User: The target is a plasmid stabilization system protein: MQKGMLFLIPYGVMAVNDFKERYTKDFLKDLKKIKSDFSLQERLKSKIQEILKNPYHYKSLRNVLKNRRRTHISSFVLIFEVIDSEGVVAFHVFKHHDEVY

The starting antibody Fv is: VH: QVQLQESGPGLVKPSETLSVTCTVSGGSISDSIYSWGWIRQPPGKGLEWIGSIDYEESTDYNPSLKSRVTISVDTSKNQFSLKLSSVTAADTAVYYCARGFFILDLSLPLNFFEDFDHWGQGTLVTVSS VL: DIQMTQSPSTLSASVGDSVTITCRASQSISSNLAWYQQKPGKAPKLLIYKASSLQSGVPSRFSGSGSGTEFTLTISSLQPDDFATYYCQQYSGGVITFGQGTKLEIK

The two are predicted to dock like this:
Amino acid sequence: MQKGMLFLIPYGVMAVNDFKERYTKDFLKDLKKIKSDFSLQERLKSKIQEILKNPYHYKSLRNVLKNRRRTHISSFVLIFEVIDSEGVVAFHVFKHHDEVY
Amino acid sequence: QVQLQESGPGLVKPSETLSVTCTVSGGSISDSIYSWGWIRQPPGKGLEWIGSIDYEESTDYNPSLKSRVTISVDTSKNQFSLKLSSVTAADTAVYYCARGFFILDLSLPLNFFEDFDHWGQGTLVTVSS
Amino acid sequence: DIQMTQSPSTLSASVGDSVTITCRASQSISSNLAWYQQKPGKAPKLLIYKASSLQSGVPSRFSGSGSGTEFTLTISSLQPDDFATYYCQQYSGGVITFGQGTKLEIK
């Protein structure tokens, strides 16, 4: 995504790091599977905070109904959605790439 | 903007089943990031969570009420409903429906929790002969 | 089950005052605490979630702090609209519990 896309969003909406995190119950199920991997959990926490500051930086998925985007942490795929009307980033998937594709 | 509206009888006889329905507009009850909850408040008293249901129809109930509570959805009408069986005067309360959302705490152990960002106006249900 | 205890039960204050309301959990709940405002005859309104995160549309004179077992809601420079009852809420193990409430009255 071009960096200019962030600056095209109305200033008052985006200038103050206003995105709130939300999670699907499916995402919570994914996280239970990594309950004992504290290093991965810490990296996930850092990545979520990074995403909330600039969610449009990340690659969009094709044919995703709700503007889903993805990134990776090691061999895991993190899929999230930007819901501009709610000022929210919704986290949908955190799975090993073999389980996603 | 999402709006919630409770509907149901104002009066229920003891030992019968209390039934309240929440109609959701401006949003879908099938949305995967939300849950749908019932909270009650006896007159002059505090709030008591009854239970919640999510987009997969998975329910969580207050343990003190669990044996008497059923929460269900009707996606075709964009509604969810509460049934509370075997009511007594102690079940007299204002019944609220609310939209819940999930928050994740990544501290150890990994934990999540639910809060309610939109509420209906409430409907008083009185249990009396 | 986790019990939530609010103090004080009733608080009298004047417009322009700053007030603090306390919520104590019977065991650690990390930062899993929300604050709600309820005016007479109205539904509760979410103010703060995750102990200190301000809900959209809530004035910045509301702030929350705490973790573990002790949490506070602070309202600086009270306005007439702030006189209401305040509830804390926690979630643990699939169960939601509210505090008993703190009524903030105009002096």

Where do they meet?

Model: Mainly along target K20 to L31, the helical stretch from F38 to K45, and a patch around E86. Structures and binding effects here are computed, not measured. Numbering is sequential along each chain; antibody residues are marked heavy or light, and the rest are the target's.

User: Heavy Y34 hydrogen-bonds to E86. What is the expected outcome of heavy Y34W?

Model: Predicted binding is about the same, so the parent stays. Tryptophan rests against E86, perhaps making up for the lost hydrogen bond.

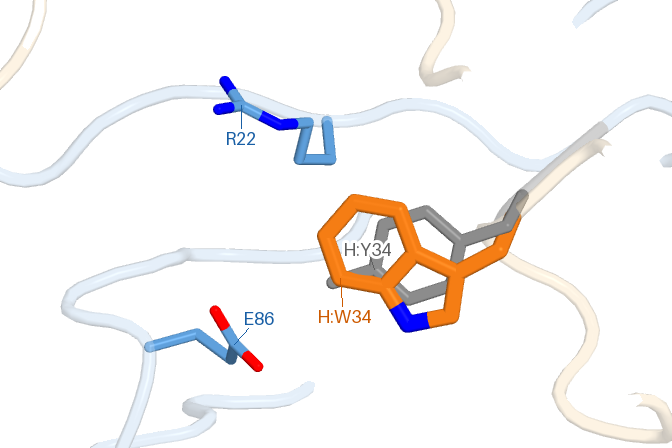
Heavy Y34W near R22 and E86, with the old side chain gray, the new orange and target residues blue. Each close-up shows one of several predicted models, with close polar atoms joined by dashes; only those that persist from model to model count as bonds in the text.

User: Heavy I103 grazes Y23. Which should bind more tightly, heavy I103T or the parent?

Model: Neither; they look equivalent in the prediction. Threonine hydrogen-bonds to the E21 backbone, while packing shifts elsewhere, with no apparent net benefit.

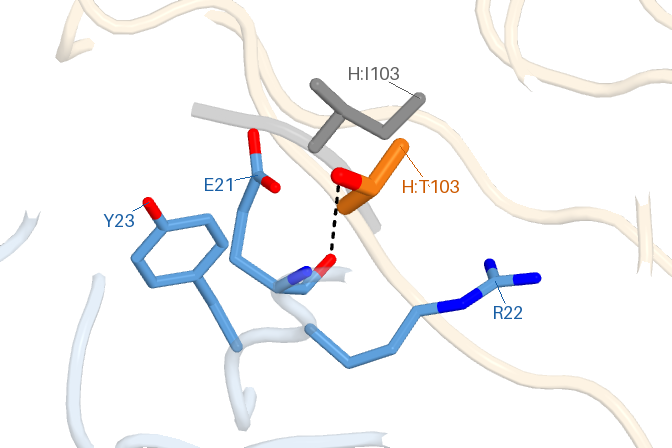
Heavy I103T beside E21, R22 and Y23.

User: Heavy D54 salt-bridges K25, heavy F102 lies against it, and heavy L104 touches Y23 and L31. Does heavy D54E+F102L+L104F improve affinity?

Model: No, predicted affinity drops sharply. No reliable pose emerges, so the substitutions' effects cannot be separated.

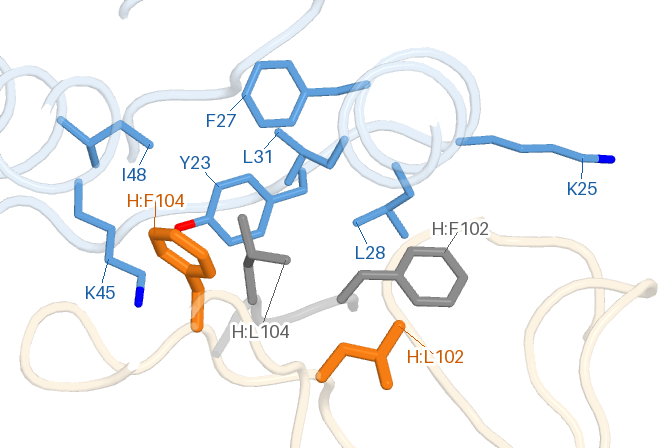
Heavy L104F and F102L among Y23, K25, L28 and L31.

User: Heavy S32 skims T24, K25 and H92, heavy Y55 hydrogen-bonds to D26, and heavy L108 contacts F38. Is heavy S32N+Y55F+L108K worse than the parent?

Model: No, they are predicted to be comparable. Asparagine meets T24, the other two disengage, and salt bridges to K25 and K29 disappear. New contacts, including a hydrogen bond from heavy S58 to K25, may compensate.

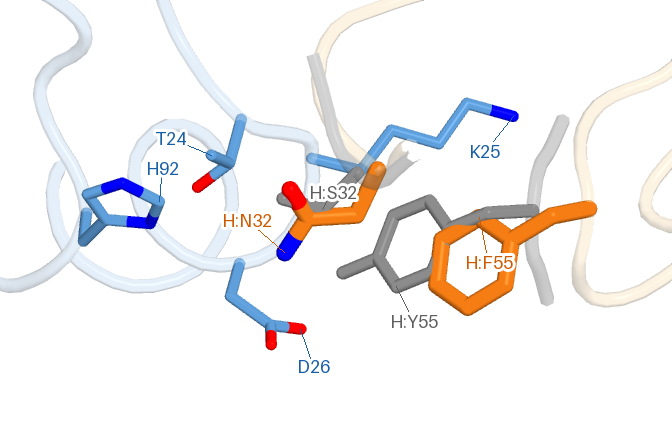
Heavy S32N and Y55F near T24, K25, D26 and H92.

User: Heavy L104 sits against Y23 and L31. What should heavy L104A do?

Model: It is expected to leave binding essentially unchanged. Alanine still reaches Y23, suggesting the leucine's contact with L31 is dispensable.

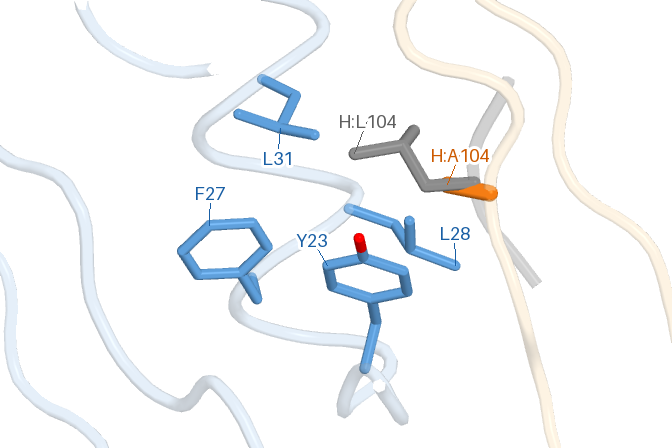
Heavy L104A near Y23 and L31.

User: Heavy I33 touches A90, heavy D54 pairs with K25, and light Y49 brushes K20 and R22. Which binds more tightly, the parent or heavy I33V+D54Y + light Y49D?

Model: The mutant, by a wide predicted margin, and it becomes the parent. Valine nestles against R22, I83 and A90, heavy Y54 lies along K25, and light D49 makes no lasting contact. Heavy Y34 also gains packing and a hydrogen bond with R22. The smaller valine may let its loop settle closer, while an aromatic ring suits lysine's hydrocarbon stem, but no substitution can take sole credit.

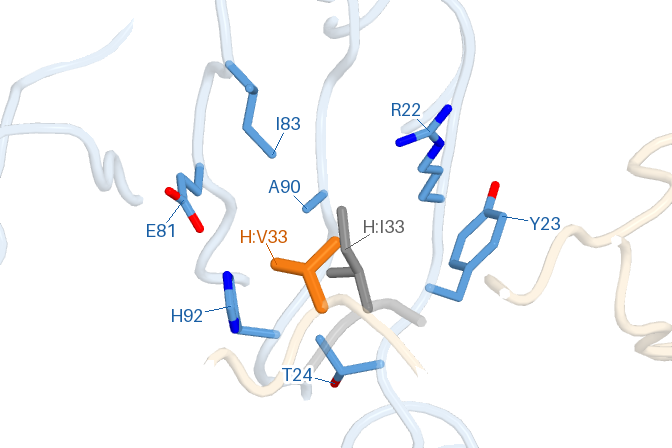
Heavy I33V near R22, I83 and A90.

User: Heavy Y34 now hydrogen-bonds to both R22 and E86. Does heavy Y34D improve affinity?

Model: No, modelled affinity falls steeply, and the pose is uncertain. Aspartate plausibly sacrifices aromatic packing while bringing negative charge toward E86.

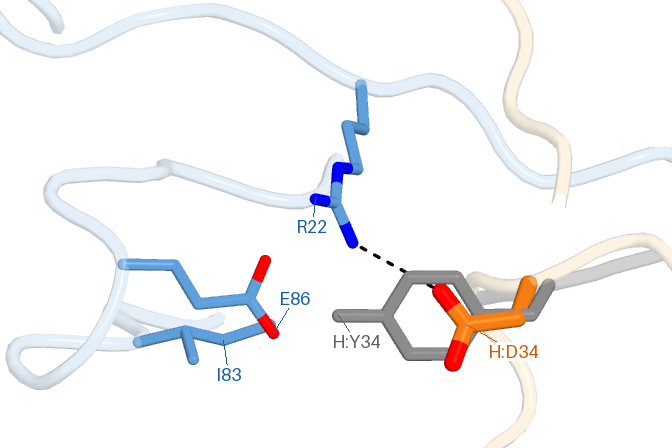
Heavy Y34D with R22, I83 and E86.

User: Heavy S32 lightly touches T24, K25, R68 and H92; heavy F101 meets R22; heavy F112 covers L28 and L31. Is heavy S32Y+F101D+F112T worse?

Model: Yes, far worse in the prediction, with no dependable pose. Removing both phenylalanines may strip away important packing, though the added tyrosine could also interfere.

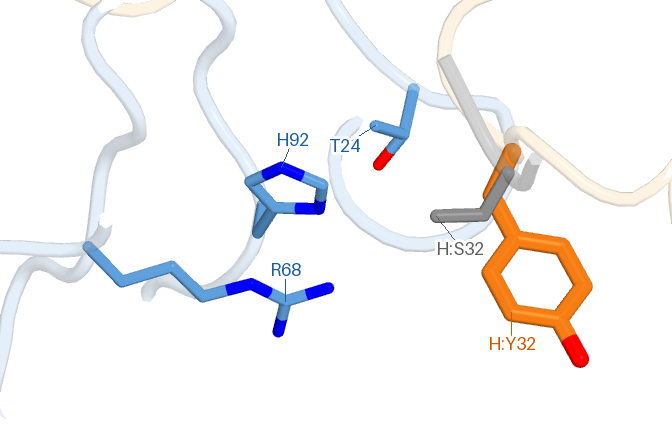
Heavy S32Y laid onto the parent's pose, near T24, R68 and H92.

User: Heavy L106 contacts I48. What is expected from heavy L106V?

Model: Little change in computed binding. The backbones of heavy V106 and S107 hydrogen-bond to K45, possibly offsetting the lost I48 contact.

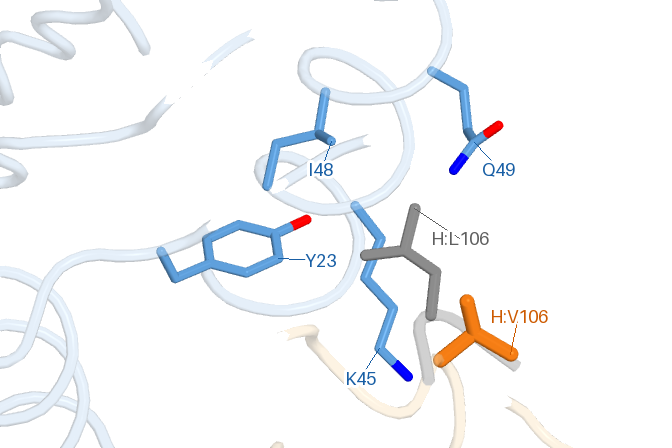
Heavy L106V near K45 and I48.

User: Heavy V33 touches R22, I83 and A90, heavy Y54 rests on K25, and heavy S58 just reaches that lysine. Which binds more tightly, heavy V33I+Y54D+S58D or the parent?

Model: The parent is predicted to. Heavy D58 salt-bridges K25 and heavy D54 still touches it, but isoleucine keeps only A90, heavy Y34 loses R22, and heavy E56 nears the like-charged D26. The fit around R22 may matter more than an added charge pair.

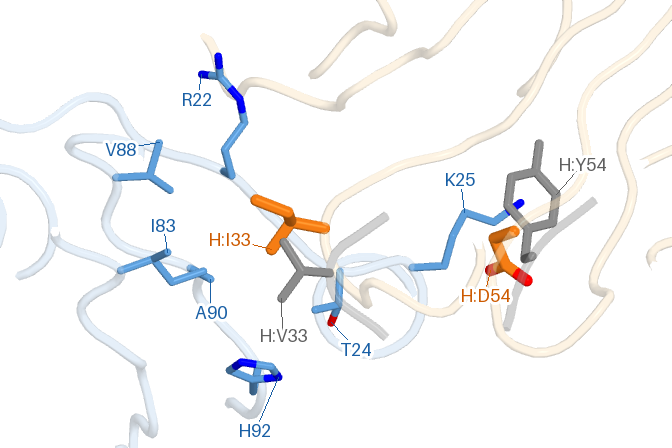
Heavy V33I and Y54D near R22, K25, I83 and A90.

User: Heavy E56 forms a salt bridge with K29. Does heavy E56Y raise affinity?

Model: No, computed affinity drops greatly. Tyrosine only grazes D26. Lost charge complementarity, awkward bulk or both could be responsible.

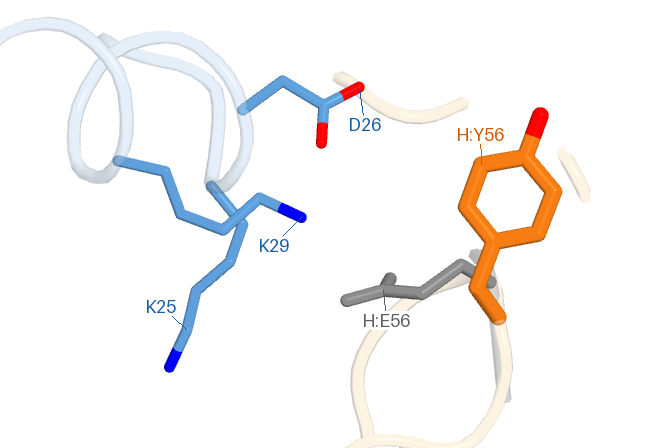
Heavy E56Y near K25, D26 and K29.

User: Heavy Y34 engages R22 and E86 in this parent. Is heavy Y34W worse here?

Model: No, it is predicted to bind better, and is carried forward. Tryptophan presses against E86, and heavy R99 no longer sits near the like-charged R22, which may help. Yet the K29 salt bridge and I48 contact vanish, so contacts explain the gain poorly. The same substitution is neutral in the starting design, suggesting its value depends on the surrounding residues.

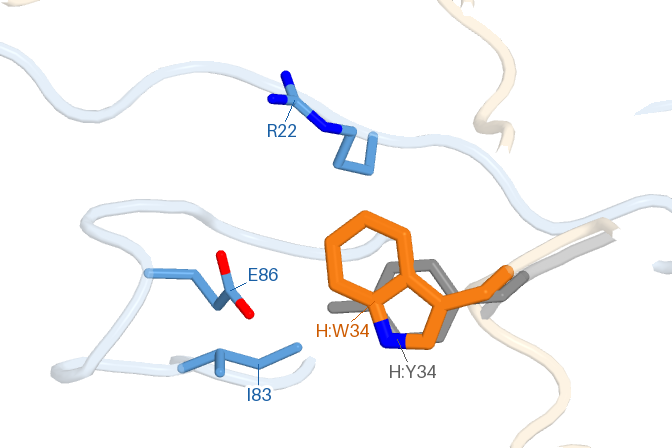
Heavy Y34W with R22, I83 and E86.

User: Heavy L106 now lies against K45 and makes a backbone hydrogen bond to it. What is the likely outcome of heavy L106Q?

Model: Binding is predicted to improve, making this mutant the parent. The backbone bond persists, while heavy F102, I103 and P109 gain packing on target Y23, E21 and F38, respectively. The benefit may come indirectly, from how the loop settles.

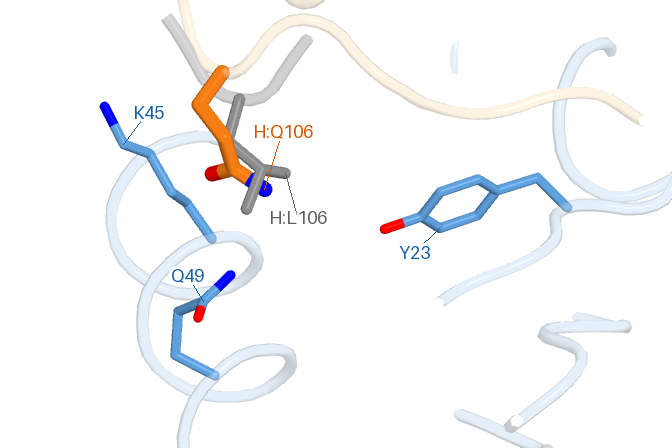
Heavy L106Q near Y23, K45 and Q49.

User: Heavy Y55 hydrogen-bonds to D26, heavy F102 contacts Y23, K25 and L28, and heavy D117 sits near the like-charged E86. Which binds more tightly, heavy Y55F+F102Y+D117P or the parent?

Model: The parent, by a large computed margin. Heavy Y102 keeps its contacts and adds a hydrogen bond to K25, but heavy F55 and P117 make no stable contact. Proline may distort the loop, or losing D26 may matter here, although heavy Y55F is tolerated in an earlier combination.

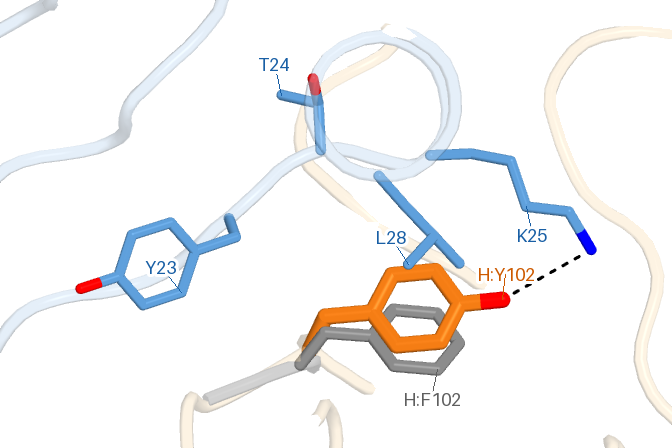
Heavy F102Y among Y23, T24, K25 and L28.

User: Heavy R99 salt-bridges E86. Does heavy R99Y improve affinity?

Model: No, expected affinity is much lower, and the complex has no trustworthy pose. Tyrosine cannot replace the positive charge, which likely matters beside E86.

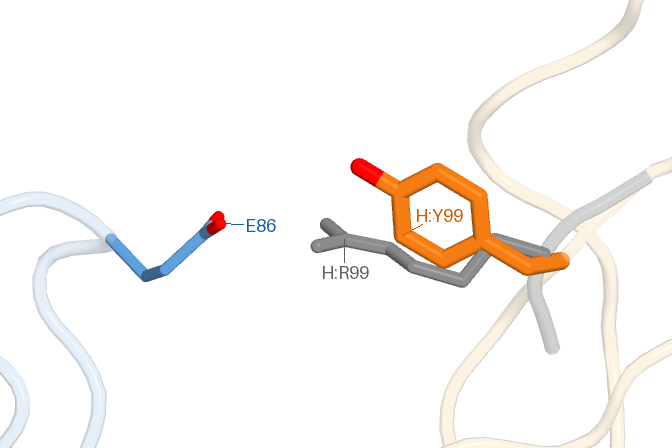
Heavy R99Y laid onto the parent's pose, beside E86.

User: Heavy I103 rests against E21. Is heavy I103L worse than the parent?

Model: No, predicted binding is comparable, and the parent stays. Leucine touches E21 too, so the side chain's branching seems unimportant.

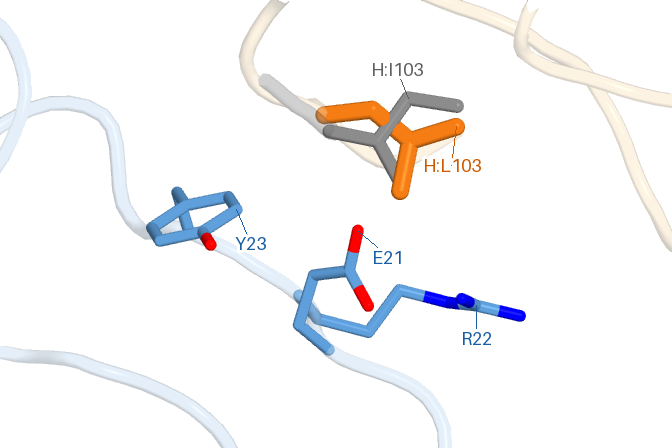
Heavy I103L beside E21, R22 and Y23.

User: Which design comes out best?

Model: Heavy I33V+Y34W+D54Y+L106Q + light Y49D, predicted to bind far better than the start, with a confidently modelled interface: VH: QVQLQESGPGLVKPSETLSVTCTVSGGSISDSVWSWGWIRQPPGKGLEWIGSIYYEESTDYNPSLKSRVTISVDTSKNQFSLKLSSVTAADTAVYYCARGFFILDQSLPLNFFEDFDHWGQGTLVTVSS VL: DIQMTQSPSTLSASVGDSVTITCRASQSISSNLAWYQQKPGKAPKLLIDKASSLQSGVPSRFSGSGSGTEFTLTISSLQPDDFATYYCQQYSGGVITFGQGTKLEIK

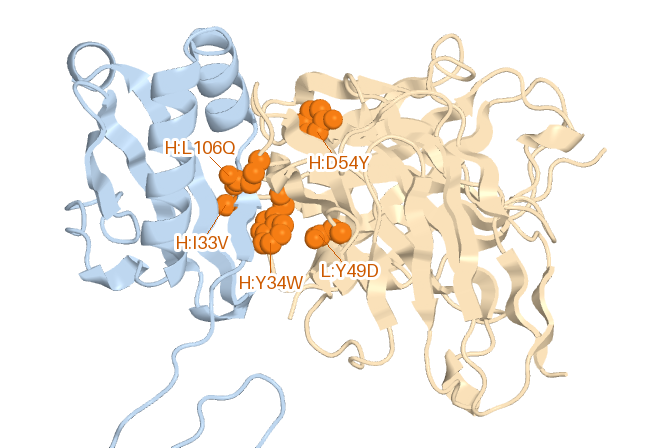
The final complex, with the target pale blue, the binder pale orange and substituted side chains as orange spheres.

User: What does this target want from a binder?

Model: Around R22, I83, E86 and A90, the predictions favor an aromatic at heavy 34, tryptophan in the final setting, and arginine at heavy 99 opposite E86. They favor compact heavy V33, aromatic heavy Y54 against K25, and light D49 as a group. Near K29, they prefer glutamate to tyrosine at heavy 56.

Heavy F101, F102 and F112 cover target R22, Y23 and L28 and seem worth keeping, though that evidence comes only from combined substitutions. Light K50 pairs with E21, but is untested. Heavy 103 and 104 tolerate smaller side chains, and heavy 106 does best with glutamine near K45.

The predictions argue against aspartate at heavy 34, tyrosine replacing the charges at heavy 56 or 99, and changing several aromatic contacts at once.